Mutations in an antibody Fv directed at a halobacterial ArsR family regulator

The surface that the binder covers is formed by helices and neighbouring strands and loops, and it mixes exposed arginines with acidic and aromatic side chains. The target is an ArsR family transcriptional regulator from Halobacteria, or possibly one domain of it. All structures and binding effects described here are computed, not measured.

Target sequence: MSTSETVTSDTSPESGWEPVRELPPSAKLVAKVLEYNGSLTQSQLAEETLLPPRTVRYALSRLEEVGVVESRFSFADARKRIYSLTIE

Starting Fv: VH: QVQLKQSGAELMKPGASVKISCKATGYTSTNYYMEWVKQRPGHGLEWIGEIYPRLGLINYNEKFKGKATLTADTSSNTAYMQLSSLTSEDSAVYYCAREGDYYYSPSDGVDFLFWGQGTSVTVSS VL: DIQLTQSPASLSASVGETVTITCRASGNINGYLAWYQQKQGKSPQLLVYNANFLADGVPSRFSGSGSGTQYSLKINSLQPEDFGNYYCQHYKAPSLTFGGGTKLELK

This is the structural model for those sequences.
Amino acid sequence: MSTSETVTSDTSPESGWEPVRELPPSAKLVAKVLEYNGSLTQSQLAEETLLPPRTVRYALSRLEEVGVVESRFSFADARKRIYSLTIE
Amino acid sequence: QVQLKQSGAELMKPGASVKISCKATGYTSTNYYMEWVKQRPGHGLEWIGEIYPRLGLINYNEKFKGKATLTADTSSNTAYMQLSSLTSEDSAVYYCAREGDYYYSPSDGVDFLFWGQGTSVTVSS
Amino acid sequence: DIQLTQSPASLSASVGETVTITCRASGNINGYLAWYQQKQGKSPQLLVYNANFLADGVPSRFSGSGSGTQYSLKINSLQPEDFGNYYCQHYKAPSLTFGGGTKLELK
């Protein structure tokens, strides 16, 4: 992972959130729901955000591309992906 | 048990339109995307588009915009695909498919978990 | 859109052999990959999802693997019922794309 966080962004309580600023509202919502809940499956995200499943999937893809979200397999059901923020 | 039953085979003339149905049983269908897929011999599987019946949200593969029109009737748990201005290139088997279950299926996120039996469309000439 | 390249396009093998089919993505799909089997005259059926998990009822002689842009389906000890067509498919939004398919034929 790059260490290229700019010095000027260190004064913001949300400096790790800067890549999300330019993403669609759906991605912002998904990220905030993960912030409140820690980690969730795609299904749980669709339930919590009230977004259609395709919109959640797109939002997660955008968040993964900018490095704000990562996925792993769930301990509760190892066949399911679970998503969490990489920031904060 | 989730089942998708499609309407029967169609023999069509060039320039006509055809409407294929896909009736879902074994669940309430409004909160799942229904997917549509084209298969011609030697061409494999091509995604046509999808519909989310509760909200009427529709996404098309750009290749099929203007060719395919997706609709759904939530009261009868039935999705429809209409193909317009038929040509011989539209001769194919068409499938509906449903994405995986949100709450009870480990295959969360799979778009083509349940498949209909296919509908053959043959365009003469 | 991310495209999938399947290889080989066709493959001849005998009962009891082990075969591997590959699927390469034009961009990282992060394991959002499924494999389907389609026997002649039938609809496709899900075999593998999330790159390496078997769908319910799929025999353990099937296995999926891969990450990033490189994925494969392995079939150990082929059985007569395994001959047919195999397709990979990614579901990393925004696109949904199938590979071109692999026809597995009895030698």

Residues are numbered sequentially along each chain, not by an antibody scheme. In the starting model, heavy-chain Y33, E35 and E50 surround target R54, while CDR-H3 reaches target S43 and R57. The light chain spans target Y58, S61, E64 and the stretch from F73 to Y83. Each mutant is made from, and compared with, the working design, meaning the best one so far.

Mutant 1. Heavy-chain D101Y replaces a CDR-H3 aspartate that has no consistent contact with the target. Given this mutation, the binder is predicted to bind the target less well. The complex cannot be modelled reliably, so contacts offer no explanation, although a bulky ring could disturb the shape of the loop.

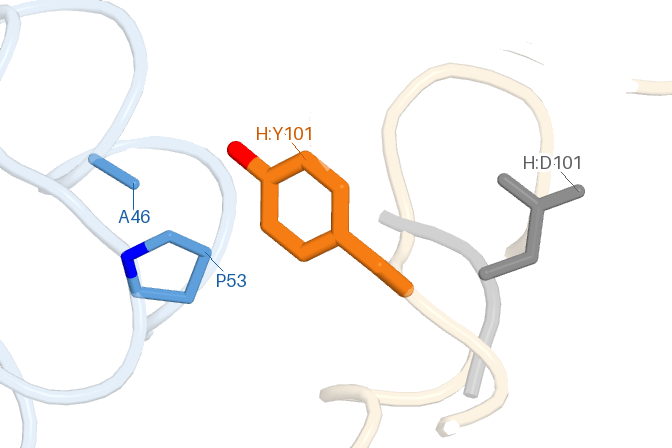
Heavy-chain D101Y near target A46 and P53, with the old side chain gray, the new one orange and target residues blue. Dashes in these pictures mark polar contacts in a single prediction; the description keeps to bonds found in a majority of the models.

Mutant 2. Light-chain N30V alters a CDR-L1 residue whose backbone hydrogen-bonds to target R81. The predicted outcome for binding is a steep decline. No dependable placement of the binder emerges. Valine branches close to the main chain and may hinder the backbone geometry that this bond needs.

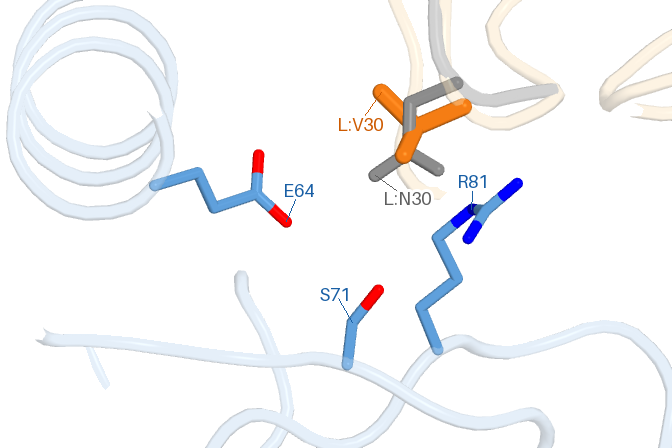
Light-chain N30V with target E64, S71 and R81.

Mutant 3. Heavy-chain G109L adds a side chain to a CDR-H3 glycine whose backbone hydrogen-bonds to target R57. The mutant likely ranks below the working design in predicted binding. Its position on the target is uncertain. Glycine permits tight turns and close approaches, either of which leucine might obstruct.

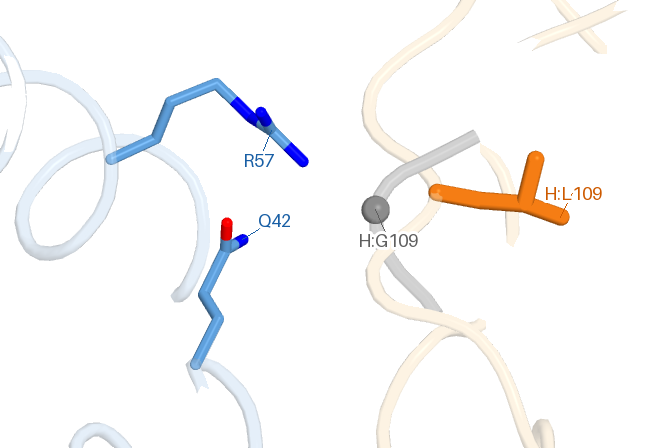
Heavy-chain G109L with target Q42 and R57.

Mutant 4. Heavy-chain E50I is combined with light-chain Y49A and N50F. The glutamate forms a salt bridge with target R54, the tyrosine lies against target R79, and the asparagine hydrogen-bonds to the R79 backbone. Association is predicted to be disfavored relative to the working design. No trustworthy model results. Each mutation removes a group used in a contact, but their separate costs are unknown.

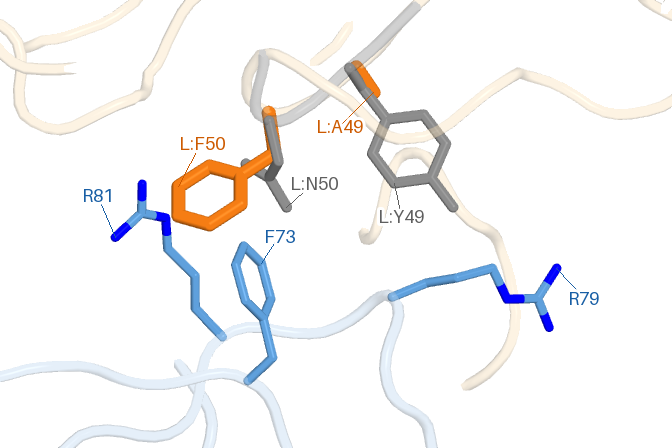
Light-chain N50F and Y49A laid onto the earlier design's pose, with target F73, R79 and R81.

Mutant 5. Light-chain F53Y adds a hydroxyl to a CDR-L2 ring that rests against target F73, A78 and R79. The predicted affinity falls. The binding mode is left unresolved, but a polar group may be poorly accommodated in this largely nonpolar contact. The starting Fv is still the working design.

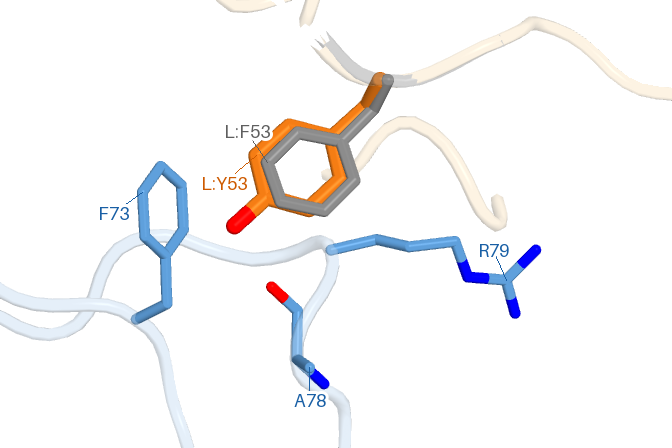
Light-chain F53Y laid onto the earlier design's pose, with target F73, A78 and R79.

Mutant 6. Heavy-chain Y102S shrinks a CDR-H3 residue that lies against target S43 and P53 and hydrogen-bonds to S43 through its backbone. With this mutation, the binder is predicted to bind better. The serine has no persistent target contact here, but the interface rearranges. Heavy-chain V110 meets target R57, while heavy-chain D111 loses its salt bridges to target R54 and R57. Light-chain N50 exchanges its bond to the target R79 backbone for contact with F73. Removing the ring may let the loop settle more favorably. Y102S is carried forward.

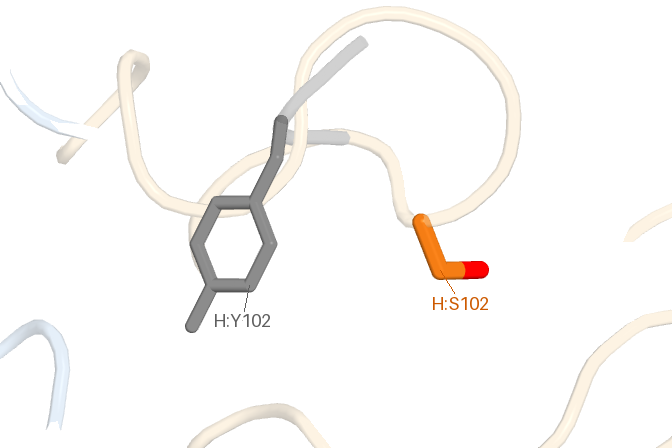
Heavy-chain Y102S with the old binder laid onto the new pose, where no target residue is close enough to be drawn.

Mutant 7. Light-chain A93Q lengthens a CDR-L3 residue that fits against target R57 and Y58 and makes a backbone hydrogen bond to target S61. The computed result is a decline in binding. Glutamine only grazes Y58, and the backbone of light-chain K92 now bonds to S61. The space against this helix appears to suit a methyl group better than a long polar side chain.

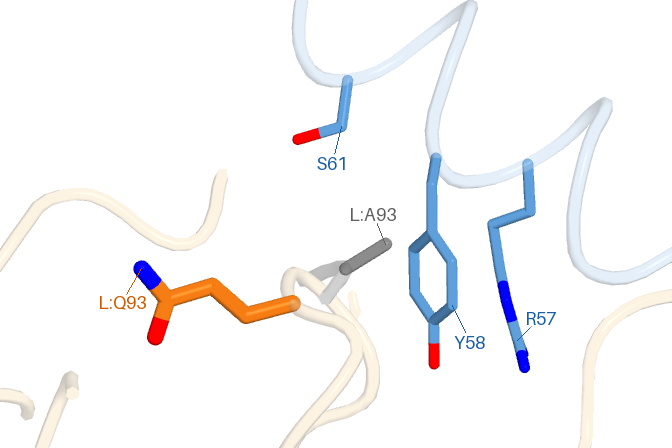
Light-chain A93Q with target R57, Y58 and S61.

Mutant 8. Light-chain N30F returns to the asparagine whose backbone bonds to target R81. This mutant is expected to rank above the working design as a binder. Phenylalanine preserves that bond and lays its ring against target E64 and E65, presumably covering their aliphatic portions. Unlike valine, it extends outward without branching next to the backbone, so hydrophobicity alone seems insufficient here. N30F joins the working design.

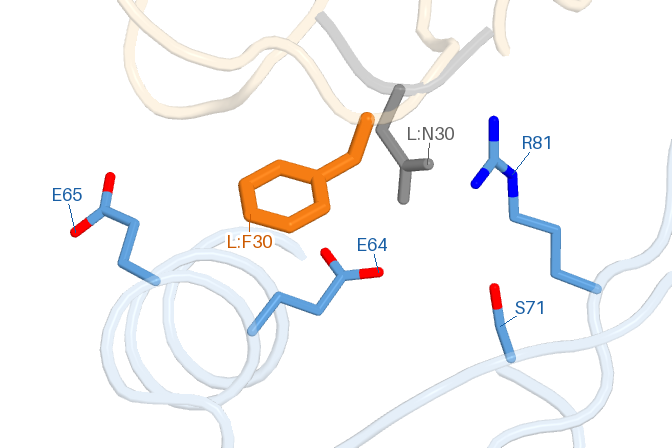
Light-chain N30F with target E64, E65, S71 and R81.

Mutant 9. Heavy-chain Y103K is combined with light-chain G31S and N52I. At this stage Y103 and N52 have no regular target contacts, while the G31 backbone bonds to target R81. Association is predicted to be strongly favored over the working design. Heavy-chain K103 contacts target D77 and bonds to it through the backbone, and heavy-chain Y104 meets target K80. Light-chain S31 keeps the bond to R81, light-chain N50 gains one, and I52 remains unengaged. Better engagement of the target D77–R81 segment may be responsible, but no single mutation can be credited. All three are retained.

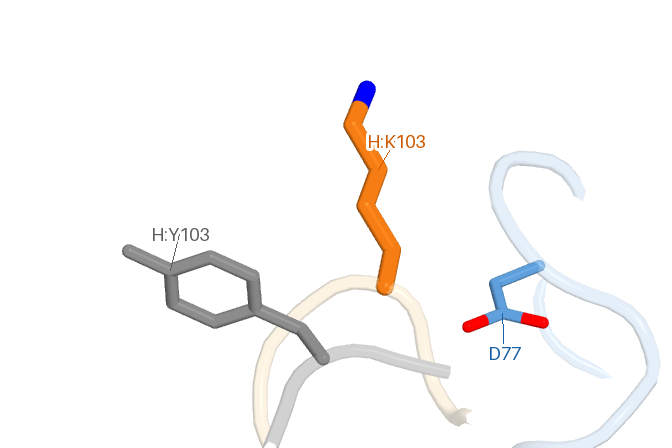
Heavy-chain Y103K with target D77.

Mutant 10. Light-chain Y32W replaces a CDR-L1 tyrosine that hydrogen-bonds to target E64 and Y83 and lies against E64 and R81. The modelled affinity drops. Tryptophan touches target R57 and R81 but makes neither hydrogen bond, and CDR-H3 gains contact with target Q42 while loosening at D77 and K80. A larger ring apparently cannot make up for the tyrosine hydroxyl.

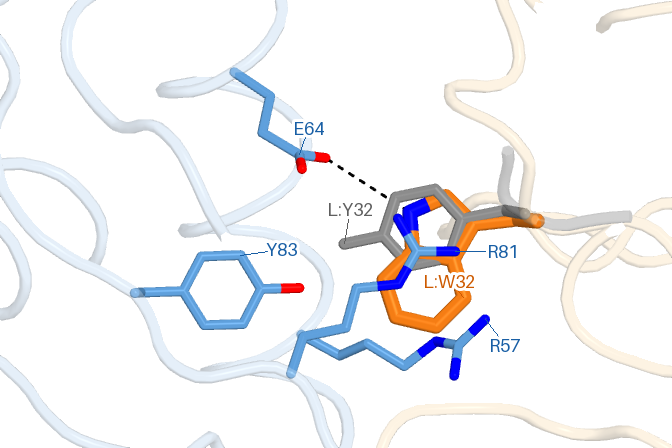
Light-chain Y32W with target R57, E64, R81 and Y83.

Mutant 11. Heavy-chain S105G removes a CDR-H3 side chain that just brushes target S43. The binder is expected to bind about as well as before. Glycine makes no lasting contact, heavy-chain D108 gains one with target Q42, and heavy-chain Y104 leaves target K80. The serine seems to contribute little, and the working design is unchanged.

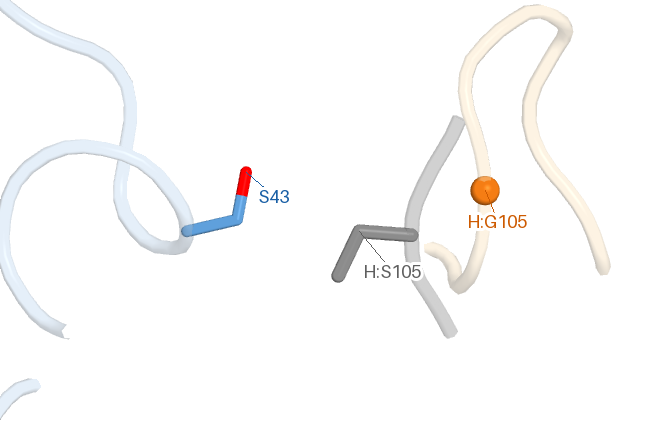
Heavy-chain S105G with target S43.

Mutant 12. Heavy-chain K103S shortens the lysine that touches target D77 and bonds to it through the backbone. The expected outcome is essentially no change in binding. Serine only skims target D77 and K80, and heavy-chain Y104 again leaves K80. This suggests that the lysine side chain is not what sustains the gain in mutant 9. The working design keeps K103.

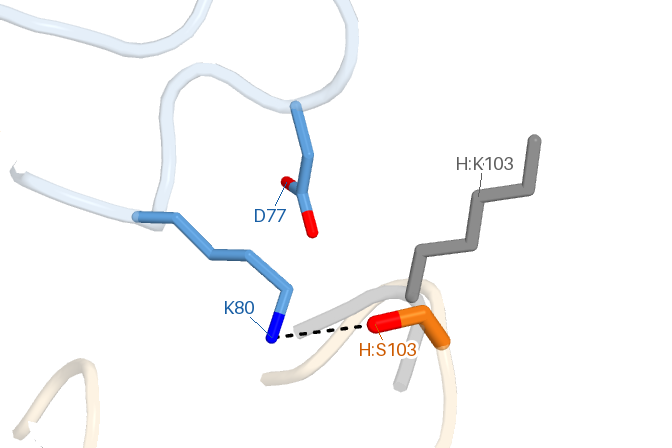
Heavy-chain K103S with target D77 and K80.

Mutant 13. Heavy-chain N59D, D101H and S107I are introduced together. N59 and D101 lightly touch target R54 and R79, respectively, and the S107 backbone bonds to target Q42. The mutant likely ranks alongside the working design in predicted binding. D59 has no stable contact and H101 stays marginal, while I107 lies against target S43 and P53 and bonds to R57 through its backbone. Heavy-chain Y33 gains a bond to the target R54 backbone and heavy-chain E99 a salt bridge to R57, but heavy-chain K103 and Y104 release target D77 and K80. Gains and losses may cancel, and the mutations are not adopted.

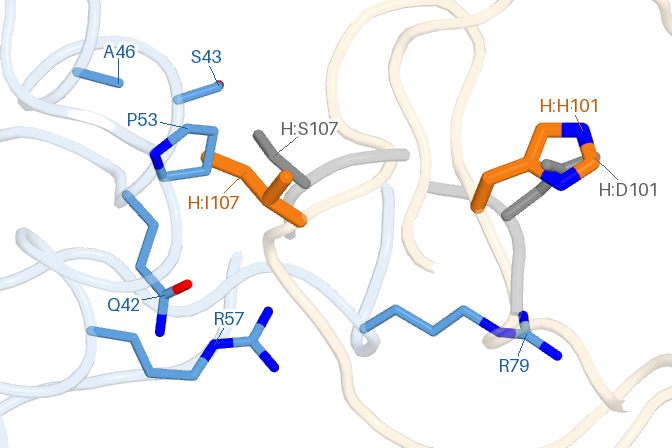
Heavy-chain S107I and D101H with target Q42, S43, A46, P53, R57 and R79.

Mutant 14. Light-chain F30R puts a positive charge in place of the ring covering target E64 and E65. Association is computed to be less favorable than for the working design. Arginine keeps the backbone bond to target R81, touches E64 and bonds to its backbone, but forms no salt bridge. Light-chain K92 loses contact with target E65 and heavy-chain K103 with D77, although heavy-chain E99 pairs with R57. Despite its acidity, this patch seems to prefer a flat nonpolar cover.

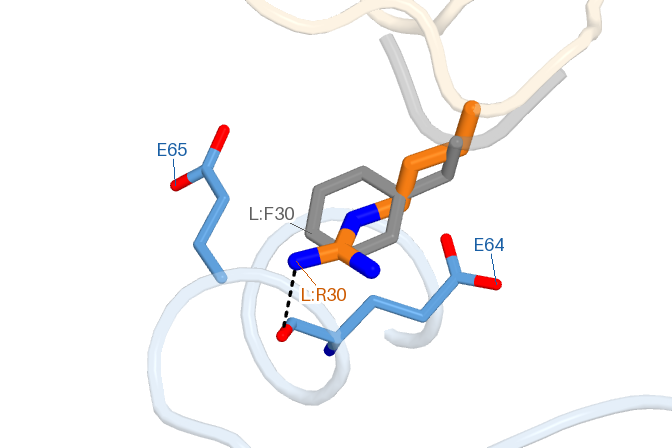
Light-chain F30R with target E64 and E65.

Mutant 15. Light-chain Y32L removes both the ring that lies against target E64 and R81 and the hydroxyl that bonds to E64 and Y83. The predicted affinity falls sharply. No reliable complex is obtained. Together with the milder loss for tryptophan, this suggests that both aromatic surface and hydrogen bonding matter here.

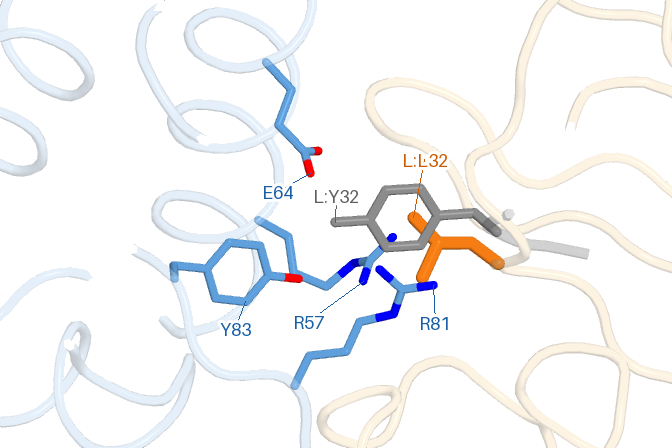
Light-chain Y32L with target R57, E64, R81 and Y83.

Mutant 16. Heavy-chain D101Q and L113Y are combined with light-chain Y49W. Both heavy-chain residues make glancing contact with target R79, and the framework tyrosine rests against target A78 and R79. With these mutations, the binder is predicted to bind worse. Q101 and Y113 make no sustained contacts, and W49 retains only R79. Heavy-chain D111 loses its salt bridge to R79, and heavy-chain K103 leaves target D77. A poorer fit around this target loop is plausible, though the mutations cannot be judged separately.

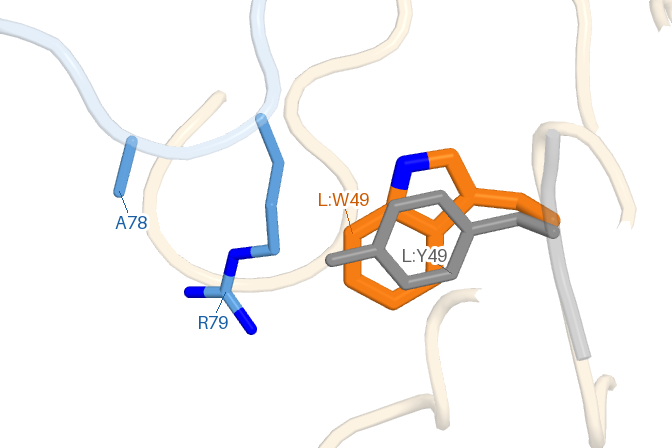
Light-chain Y49W with target A78 and R79.

The best design overall is mutant 9, carrying heavy-chain Y102S and Y103K with light-chain N30F, G31S and N52I. It is predicted to bind far better than the starting Fv, and its interface is modelled with confidence.

Final Fv: VH: QVQLKQSGAELMKPGASVKISCKATGYTSTNYYMEWVKQRPGHGLEWIGEIYPRLGLINYNEKFKGKATLTADTSSNTAYMQLSSLTSEDSAVYYCAREGDSKYSPSDGVDFLFWGQGTSVTVSS VL: DIQLTQSPASLSASVGETVTITCRASGNIFSYLAWYQQKQGKSPQLLVYNAIFLADGVPSRFSGSGSGTQYSLKINSLQPEDFGNYYCQHYKAPSLTFGGGTKLELK

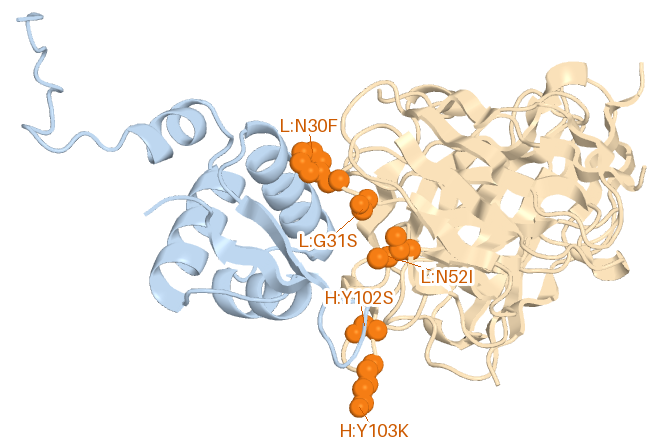
The whole final complex, with the target pale blue, the binder pale orange and side chains that differ from the start shown as orange spheres.

The predictions favor a light chain that fits the target closely. Position 32 calls for tyrosine, which bonds to target E64 and Y83 and lies against R81. Position 30 does best with phenylalanine over target E64 and E65, while its backbone and that of position 31 bond to R81. Alanine suits position 93, against target R57 and Y58, and phenylalanine suits position 53, against F73 and A78. Light-chain Y49 and N50 also engage the region around target R79, though they are mutated only in combinations.

On the heavy chain, the favored model surrounds target R54 with Y33 and the acidic E35, E50 and E99, and pairs D111 with target R79. These roles rest mainly on modelled contacts. Serine is preferred over tyrosine at heavy-chain 102 and reaches target D77 and K80 in the final model, while positions 103 and 105 tolerate smaller residues. The predictions argue against tyrosine at heavy-chain 101 and leucine at heavy-chain 109, both tested in the starting Fv. On the light chain, they disfavor valine or arginine at 30, tryptophan or leucine at 32, an added hydroxyl at 53 and glutamine at 93.